# Fitting a nanobody to an SseB N-terminal domain

How can one binder satisfy a surface that mixes oily side chains with charged ones? Nonpolar groups gain from being covered, whereas charges pay for losing their water unless a polar partner takes its place. That is the problem posed by this site on an SseB protein N-terminal domain-containing protein from Pseudonocardiaceae.

Target sequence: MAYVPATVVAEDVAFELRRTAEGGLALPAYSTLDDLVRCCGPRQRWVSVRTEGVAECARACGADVVLWDVALPEEAFR

Starting nanobody: QVQLVESGGGLVQAGGSLRLSCAASGSTDNIISMGWYRQAPGKQRELVAAINSLDVMTYADSVKGRFTISRDNAKNTVYLQMNSLKPGDTAVYYCNLRKRVGSDIERYWGQGTQVTVSS

A model of the two together, with the target as the first chain:
Amino acid sequence: MAYVPATVVAEDVAFELRRTAEGGLALPAYSTLDDLVRCCGPRQRWVSVRTEGVAECARACGADVVLWDVALPEEAFR
Amino acid sequence: QVQLVESGGGLVQAGGSLRLSCAASGSTDNIISMGWYRQAPGKQRELVAAINSLDVMTYADSVKGRFTISRDNAKNTVYLQMNSLKPGDTAVYYCNLRKRVGSDIERYWGQGTQVTVSS
């Protein structure tokens, strides 16, 4: 399972994308819930997807890259 | 145009488990999502869990870590495994299916299955 930052309204999922230094879009993904909480804070909303499906999710939402287990600065925590 | 048949509800003691099933038949092309809602007496119907065409799974905060949604890709069937059940989970559980028909999204509901969790 991969855990992906997202906002959910009813059944609709909006992935929380991040800008890269190069100006592109990244889809953050986390290998465990513990990693997501440590990297994004305990109030981070998420969805789960099979790990092999993350690349398809990135393509579907227009992300240029998937970033695994990347920590947010604490001031960016929800 | 789409028929949804739920099964697996019943009476269970707190801490117990149940597994709900929902089979879709009829015009099942272009499915956007399938999932489960629940409604307790005097409350609004709320989303419990959903799985979409990318197999992305979502859960209500109150059920995260206790409930698991899954799909049998070959059979247009979704399951809800409900573990560590609490009296607050008591409700009628409804299967829901959304599909695209032209420019519209159509939503279909099952008849519901009662889940009762005794203390």

None of these nanobodies has been made or assayed, and every structure and effect on binding is a prediction. Residues are numbered sequentially along each chain, not by an antibody scheme.

At the start, the nanobody's CDR2 loop lies against target strand residues including Val47 and Val49, while its framework and CDR3 meet the target's acidic Glu11. Each mutant is built from the baseline, the best design so far, and compared with it.

## M57T and R107Y

What happens when CDR2 trades a methionine for threonine and CDR3 an arginine for tyrosine? The pair is computed to be strongly unfavorable, and the mutant cannot be placed reliably. In the baseline, binder Met57 rests on target Met1 and Val49, while binder Arg107 forms a salt bridge with target Glu11. Threonine has less reach and tyrosine no positive charge, so either could be responsible.

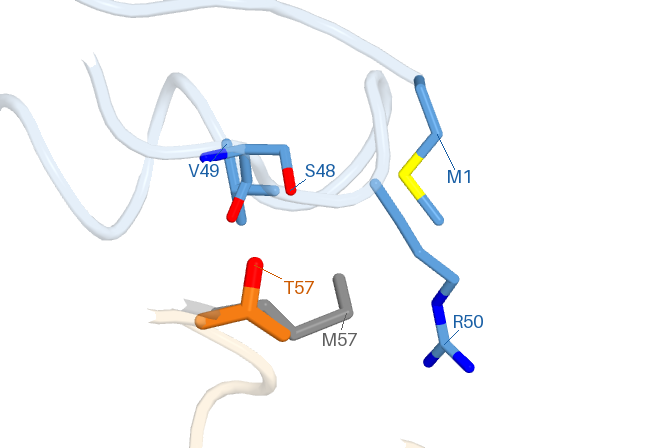
M57T overlaid on the baseline pose near target Met1, Ser48, Val49 and Arg50, with the old side chain gray, the new one orange and target residues blue. Only one of the repeated predictions is pictured each time, with dashes for its possible hydrogen bonds; the text follows the consensus of the predictions, so the two can differ.

## S33F, V56Y and N96D

How do two aromatic rings and an acid fare? The computed effect is very unfavorable, with no dependable binding geometry. Binder Val56 normally nestles among target Val13, Val47 and Val49, where tyrosine may be too large. Binder Ser33 in CDR1 and Asn96 in CDR3 only graze target Glu11, which an aspartate could repel.

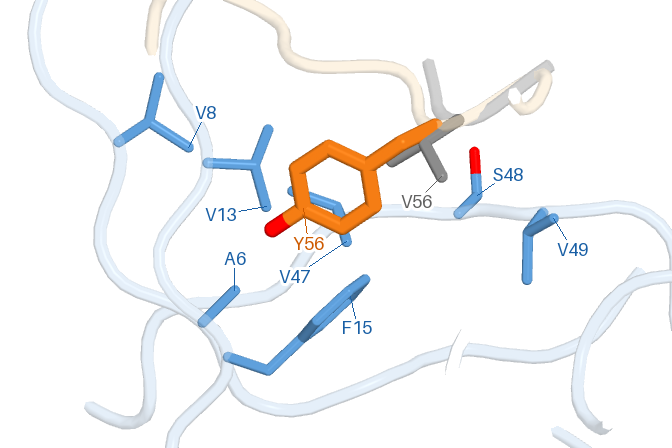
V56Y overlaid on the baseline pose among target Val13, Phe15, Val47 and Val49.

## D55G, D104G and E106V

What follows from removing three acidic side chains? This is computed to be favorable, and the mutant becomes the baseline. Binder Asp55 gives up a salt bridge with target Arg50, and its glycine replacement only brushes target Ser48 and Val49. Neighboring binder Leu54 gains contact with target Ala60, while CDR3 positions 104 and 106 have no lasting contact before or after. Glycine may let CDR2 settle differently, or less negative charge may suit an acidic target.

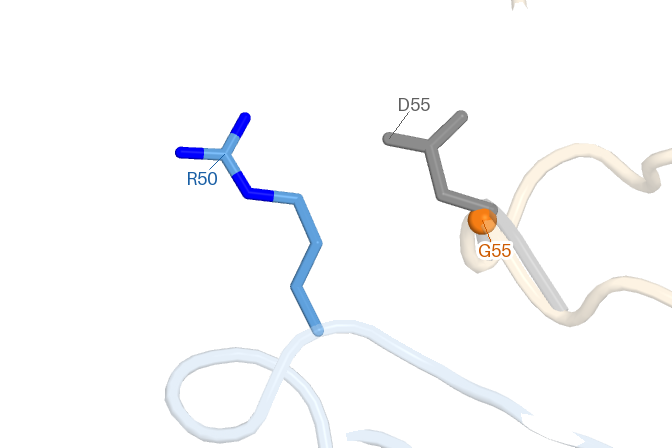
D55G beside target Arg50.

## L54V, T58A and R98W

Can CDR2 take two smaller residues while CDR3 takes a tryptophan? The combination is computed to be highly unfavorable, leaving the binder's position uncertain. In the baseline, binder Leu54 covers target Glu56 and Ala60, binder Thr58 meets target Val8 and Val47, and binder Arg98 pairs with target Glu11 and Asp12. Shorter side chains would cover less, and tryptophan cannot form those salt bridges.

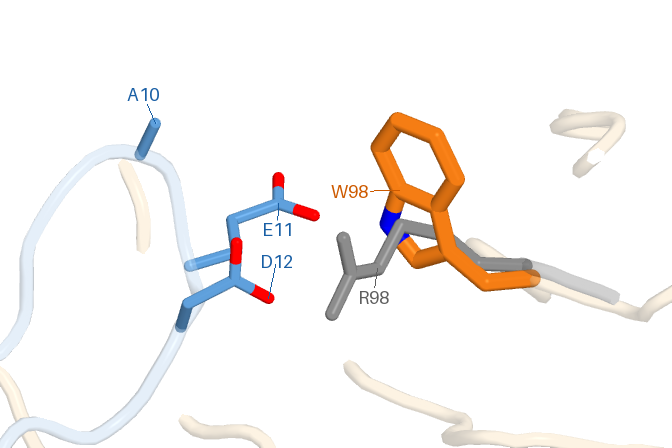
R98W overlaid on the baseline pose near target Ala10, Glu11 and Asp12.

## V56H, Y59T and R107L

What about histidine and threonine in CDR2, with leucine in CDR3? Again the prediction is strongly unfavorable, and no trustworthy complex emerges. Histidine would bring a polar ring to the target valines around binder Val56, and leucine would forfeit binder Arg107's salt bridge with target Glu11. Binder Tyr59 only skims target Ser48, making it a less obvious suspect.

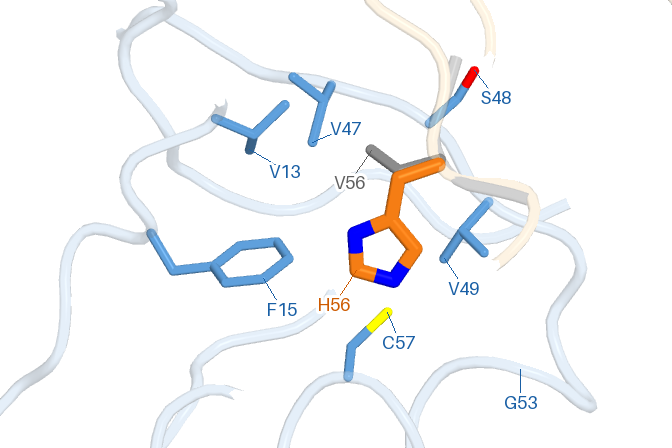
V56H overlaid on the baseline pose near target Val13, Phe15, Val47 and Val49.

## I32K, K99R and I105T

Does it matter if CDR1 and CDR3 become more polar? The change is computed to be favorable, and all three mutations carry forward. None of these binder positions holds a steady target contact before or after, although binder Ala50 regains a contact with target Glu11. Added positive charge might help, but the contacts do not explain the gain.

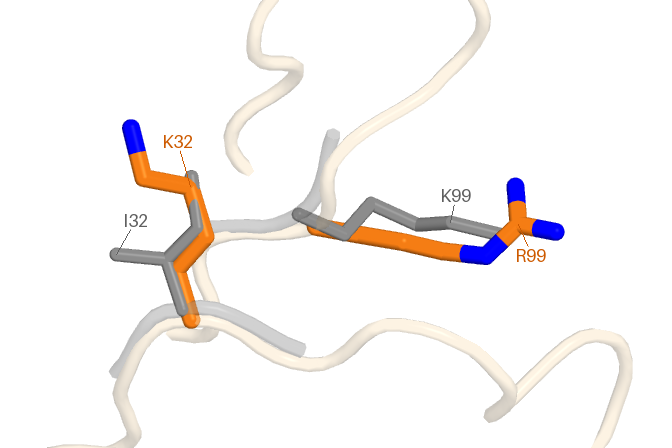
I32K and K99R, with no target residue near enough to draw.

## K32I, V56I and T58V

What if isoleucine returns to CDR1 and CDR2 becomes more hydrophobic? The baseline stays, since this mutant is computed to be very unfavorable. Binder Ile56 keeps target Val47 but exchanges Val13 and Val49 for Phe15 and Cys57, and binder Leu54 loses target Ala60. Binder Val58 keeps threonine's partners, and position 32 remains out of contact. One extra carbon at 56 may shift the loop, though the reversal at 32 could also count.

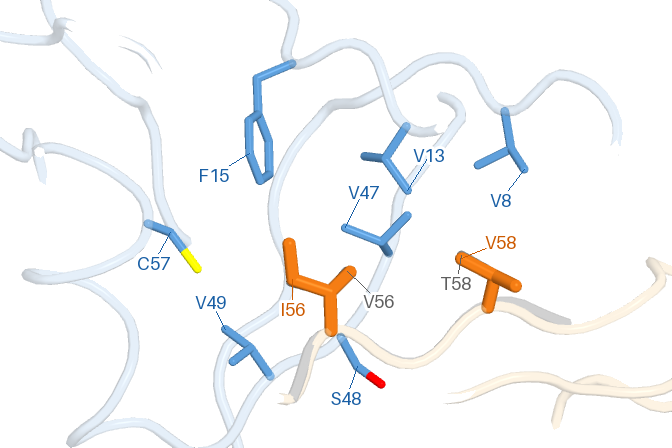
V56I and T58V near target Val8, Val13, Phe15, Val47 and Cys57.

## V56L, M57H and T58W

How does rebuilding three consecutive CDR2 residues turn out? It is computed to be unfavorable by a wide margin. Binder Leu56 reaches target Phe15, but both it and binder Trp58 lose target Val47. Binder His57 adds a hydrogen bond to the target Ser48 backbone yet loses Val49. Binder Leu47, Ala50 and Leu54 also shed contacts, suggesting that the added bulk displaces the nanobody despite a new contact between its Tyr59 and target Trp46.

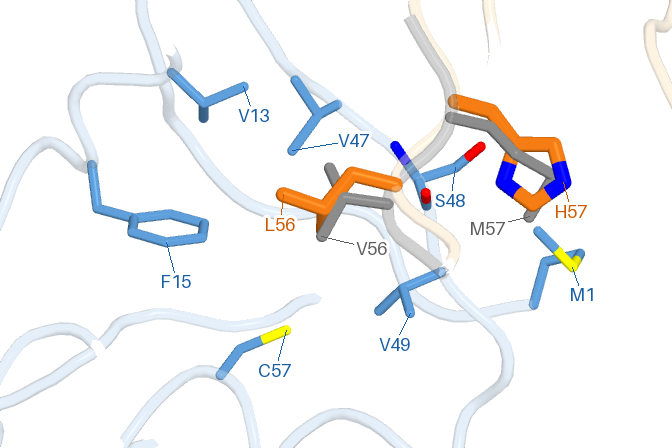
V56L and M57H near target Met1, Phe15, Val47, Ser48 and Val49.

## G55Y, V56A and N96D

Can CDR2 grow at one position and shrink at the next, alongside a new CDR3 acid? The computed result is sharply unfavorable, with no settled docking arrangement. Alanine would fill less of the target's valine cluster than binder Val56, tyrosine removes binder Gly55's flexibility, and binder Asp96 would sit near target Glu11. Any of these could contribute.

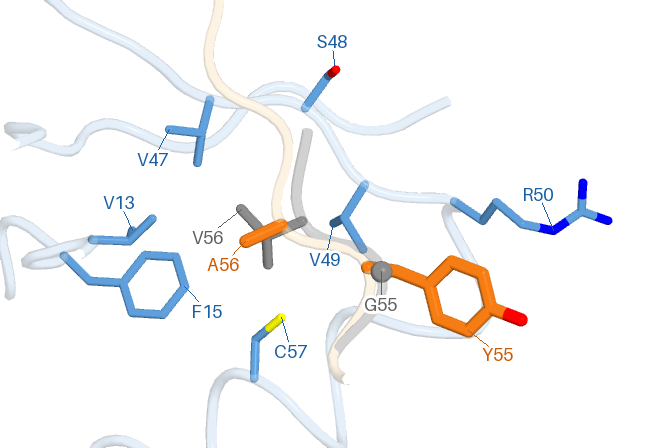
V56A and G55Y overlaid on the baseline pose near target Val13, Val47, Val49 and Arg50.

## L54M and Y59F

What do two conservative CDR2 mutations do? They are computed to be unfavorable, though less drastically. Binder Met54 still lies against Glu56 and Ala60 in the target helix, and binder Phe59 grazes target Ser48 just as tyrosine does. The unchanged contacts leave the decline unexplained.

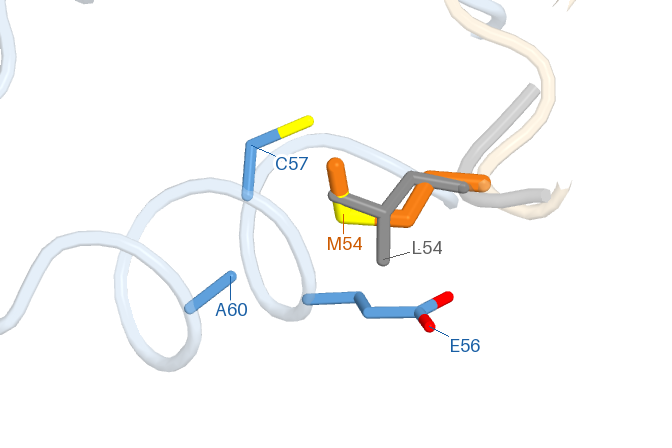
L54M beside target Glu56, Cys57 and Ala60.

## A50Y and M57R

How does CDR2 fare with tyrosine and arginine? Together they are computed to be strongly unfavorable. Binder Tyr50 hydrogen-bonds to the target Glu11 backbone, but binder Ser33 loses its hydrogen bond to that residue, and binder Thr58 loses target Val47. Binder Arg57 keeps the backbone hydrogen bond to target Ser48, yet leaves Val49 and approaches the target's Arg50, where repulsion is likely.

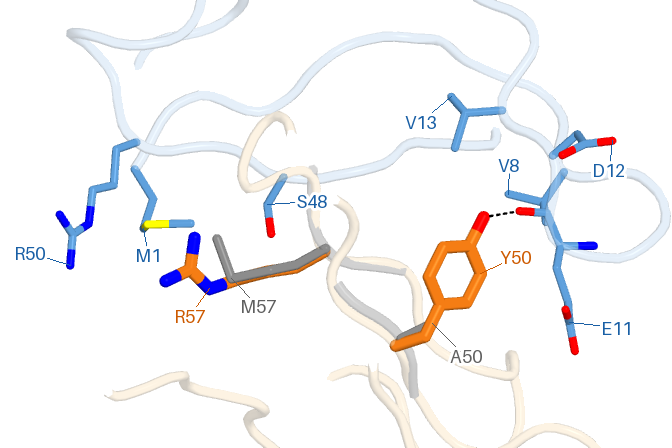
M57R and A50Y near target Met1, Glu11, Ser48 and Arg50.

## A50N and M57I

And with asparagine and isoleucine at those positions? This too is computed to be very unfavorable. Binder Asn50 still meets target Glu11, but binder Ile57 retains only the backbone hydrogen bond to target Ser48, losing methionine's packing against target Met1, Ser48 and Val49. Binder Ser33, Leu47 and Leu54 lose contacts too. A short, branched side chain may lack the necessary reach.

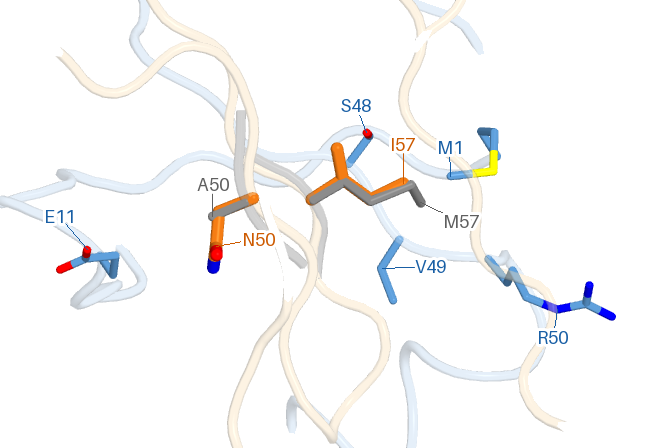
M57I and A50N near target Met1, Glu11, Ser48 and Val49.

## A50N and T58F

What if the same asparagine comes with phenylalanine at 58? This pairing is computed to be favorable and becomes the baseline. Binder Phe58 keeps target Val8 and Val47 and extends to Val13 and Glu11, plausibly covering more nonpolar surface. Binder Asn50 now only brushes target Glu11, which also loses binder Ser33 and Leu47. In the framework, binder Asp61 gains a salt bridge with target Arg45, although binder Lys64 nears that same positive charge. The ring is the likelier benefit, but neither mutation is tested alone.

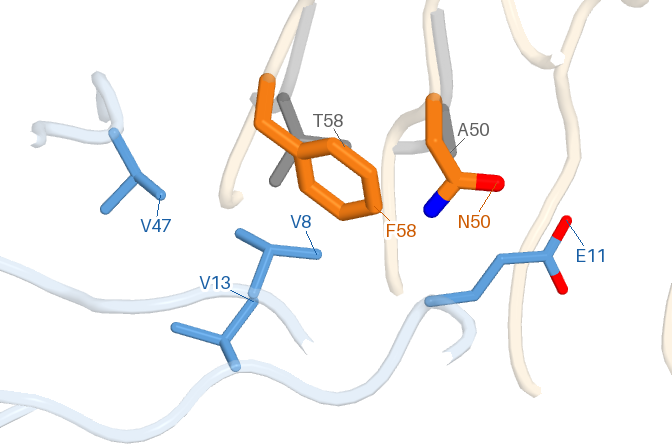
T58F and A50N near target Val8, Glu11, Val13 and Val47.

## N52T, F58I and R100E

Can isoleucine replace that ring, with threonine nearby and a charge reversal in CDR3? The computed effect is heavily unfavorable. Binder Ile58 keeps target Val8 and Val13 but loses Glu11 and Val47. Binder Val56 loses target Val49, and the salt bridge to target Arg45 disappears. Binder position 52 gives up a faint touch on target Val13, while 100 has no steady contact either way. Reduced coverage probably matters, and added negative charge may too.

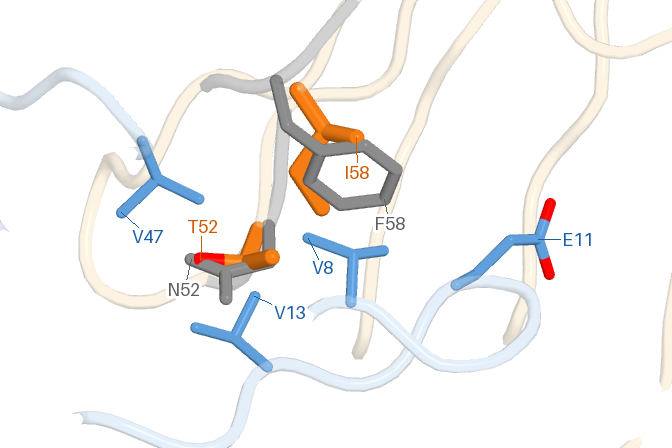
F58I and N52T near target Val8, Glu11, Val13 and Val47.

## L54Y and F58Y

What do two CDR2 tyrosines bring? They are computed to be strongly unfavorable. Binder Tyr54 keeps leucine's partners, target Glu56 and Ala60, but binder Tyr58 retains only target Val8. Binder Leu47 and Asn50 gain contact with target Glu11, while the salt bridge to target Arg45 breaks. The hydroxyl at 58 may be hard to accommodate among valines, although the larger residue at 54 could share responsibility.

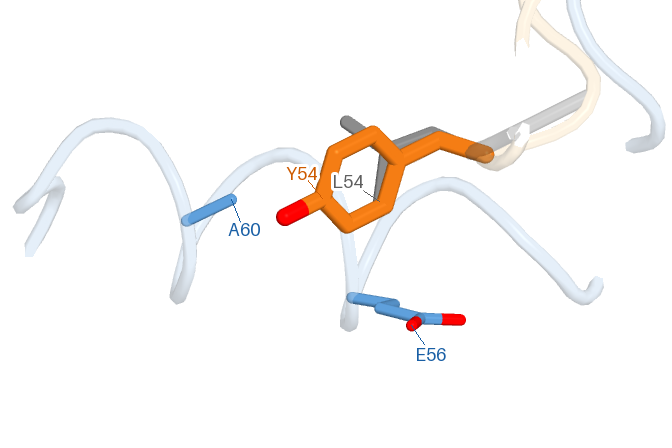
L54Y beside target Glu56 and Ala60.

## N52V and N96K

What comes of swapping asparagines for valine in CDR2 and lysine in CDR3? The mutant is computed to be unfavorable and is set aside. Binder Lys96 gains a salt bridge with target Glu11, binder Asn50 hydrogen-bonds to that residue's backbone, and binder Val52 brushes it instead of Val13. However, binder Tyr37 loses its packing against target Glu11, and binder Asp61 its bridge to target Arg45. The new partners may simply displace existing ones.

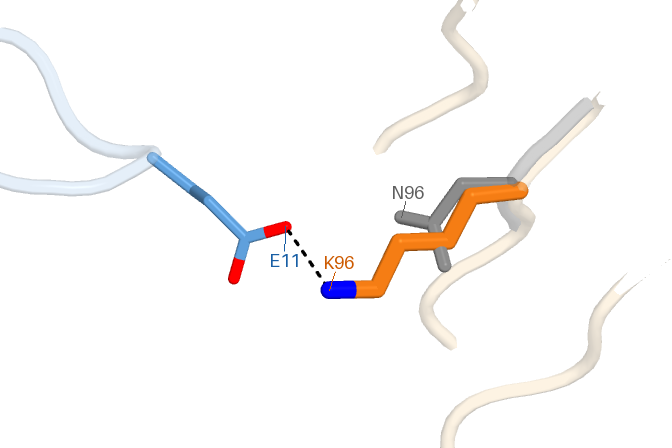
N96K beside target Glu11.

## What this target wants

The best design carries I32K, A50N, D55G, T58F, K99R, D104G, I105T and E106V. It is predicted to be far more favorable than the start, with a confidently modelled interface.

Final nanobody: QVQLVESGGGLVQAGGSLRLSCAASGSTDNIKSMGWYRQAPGKQRELVANINSLGVMFYADSVKGRFTISRDNAKNTVYLQMNSLKPGDTAVYYCNLRRRVGSGTVRYWGQGTQVTVSS

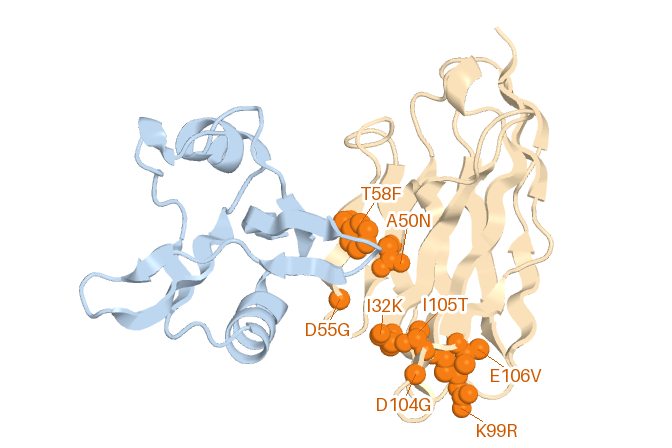
The final complex, with the target pale blue, the binder pale orange and side chains that differ from the start as orange spheres.

The predictions favor a closely fitted, nonpolar CDR2. Binder Leu54 covers the target helix, compact Val56 sits among target Val13, Val47 and Val49, and Phe58 spans target Val8, Val13 and Val47. Between them, the long, uncharged Met57 reaches target Met1 and Val49 while its backbone bonds to Ser48.

Around this core, they favor complementary polar groups: binder Arg98 for target Glu11 and Asp12, binder Arg107 and Tyr37 for target Glu11, and binder Asp61 for target Arg45. The bridge to target Arg50 appears dispensable.

Because mutations come in groups, individual preferences remain inferences. The predictions argue against resizing Val56, branching or charging position 57, adding a hydroxyl to Phe58, removing binder Arg98 or Arg107, or placing an acid near target Glu11. They favor extra polar contacts only where the existing fit survives.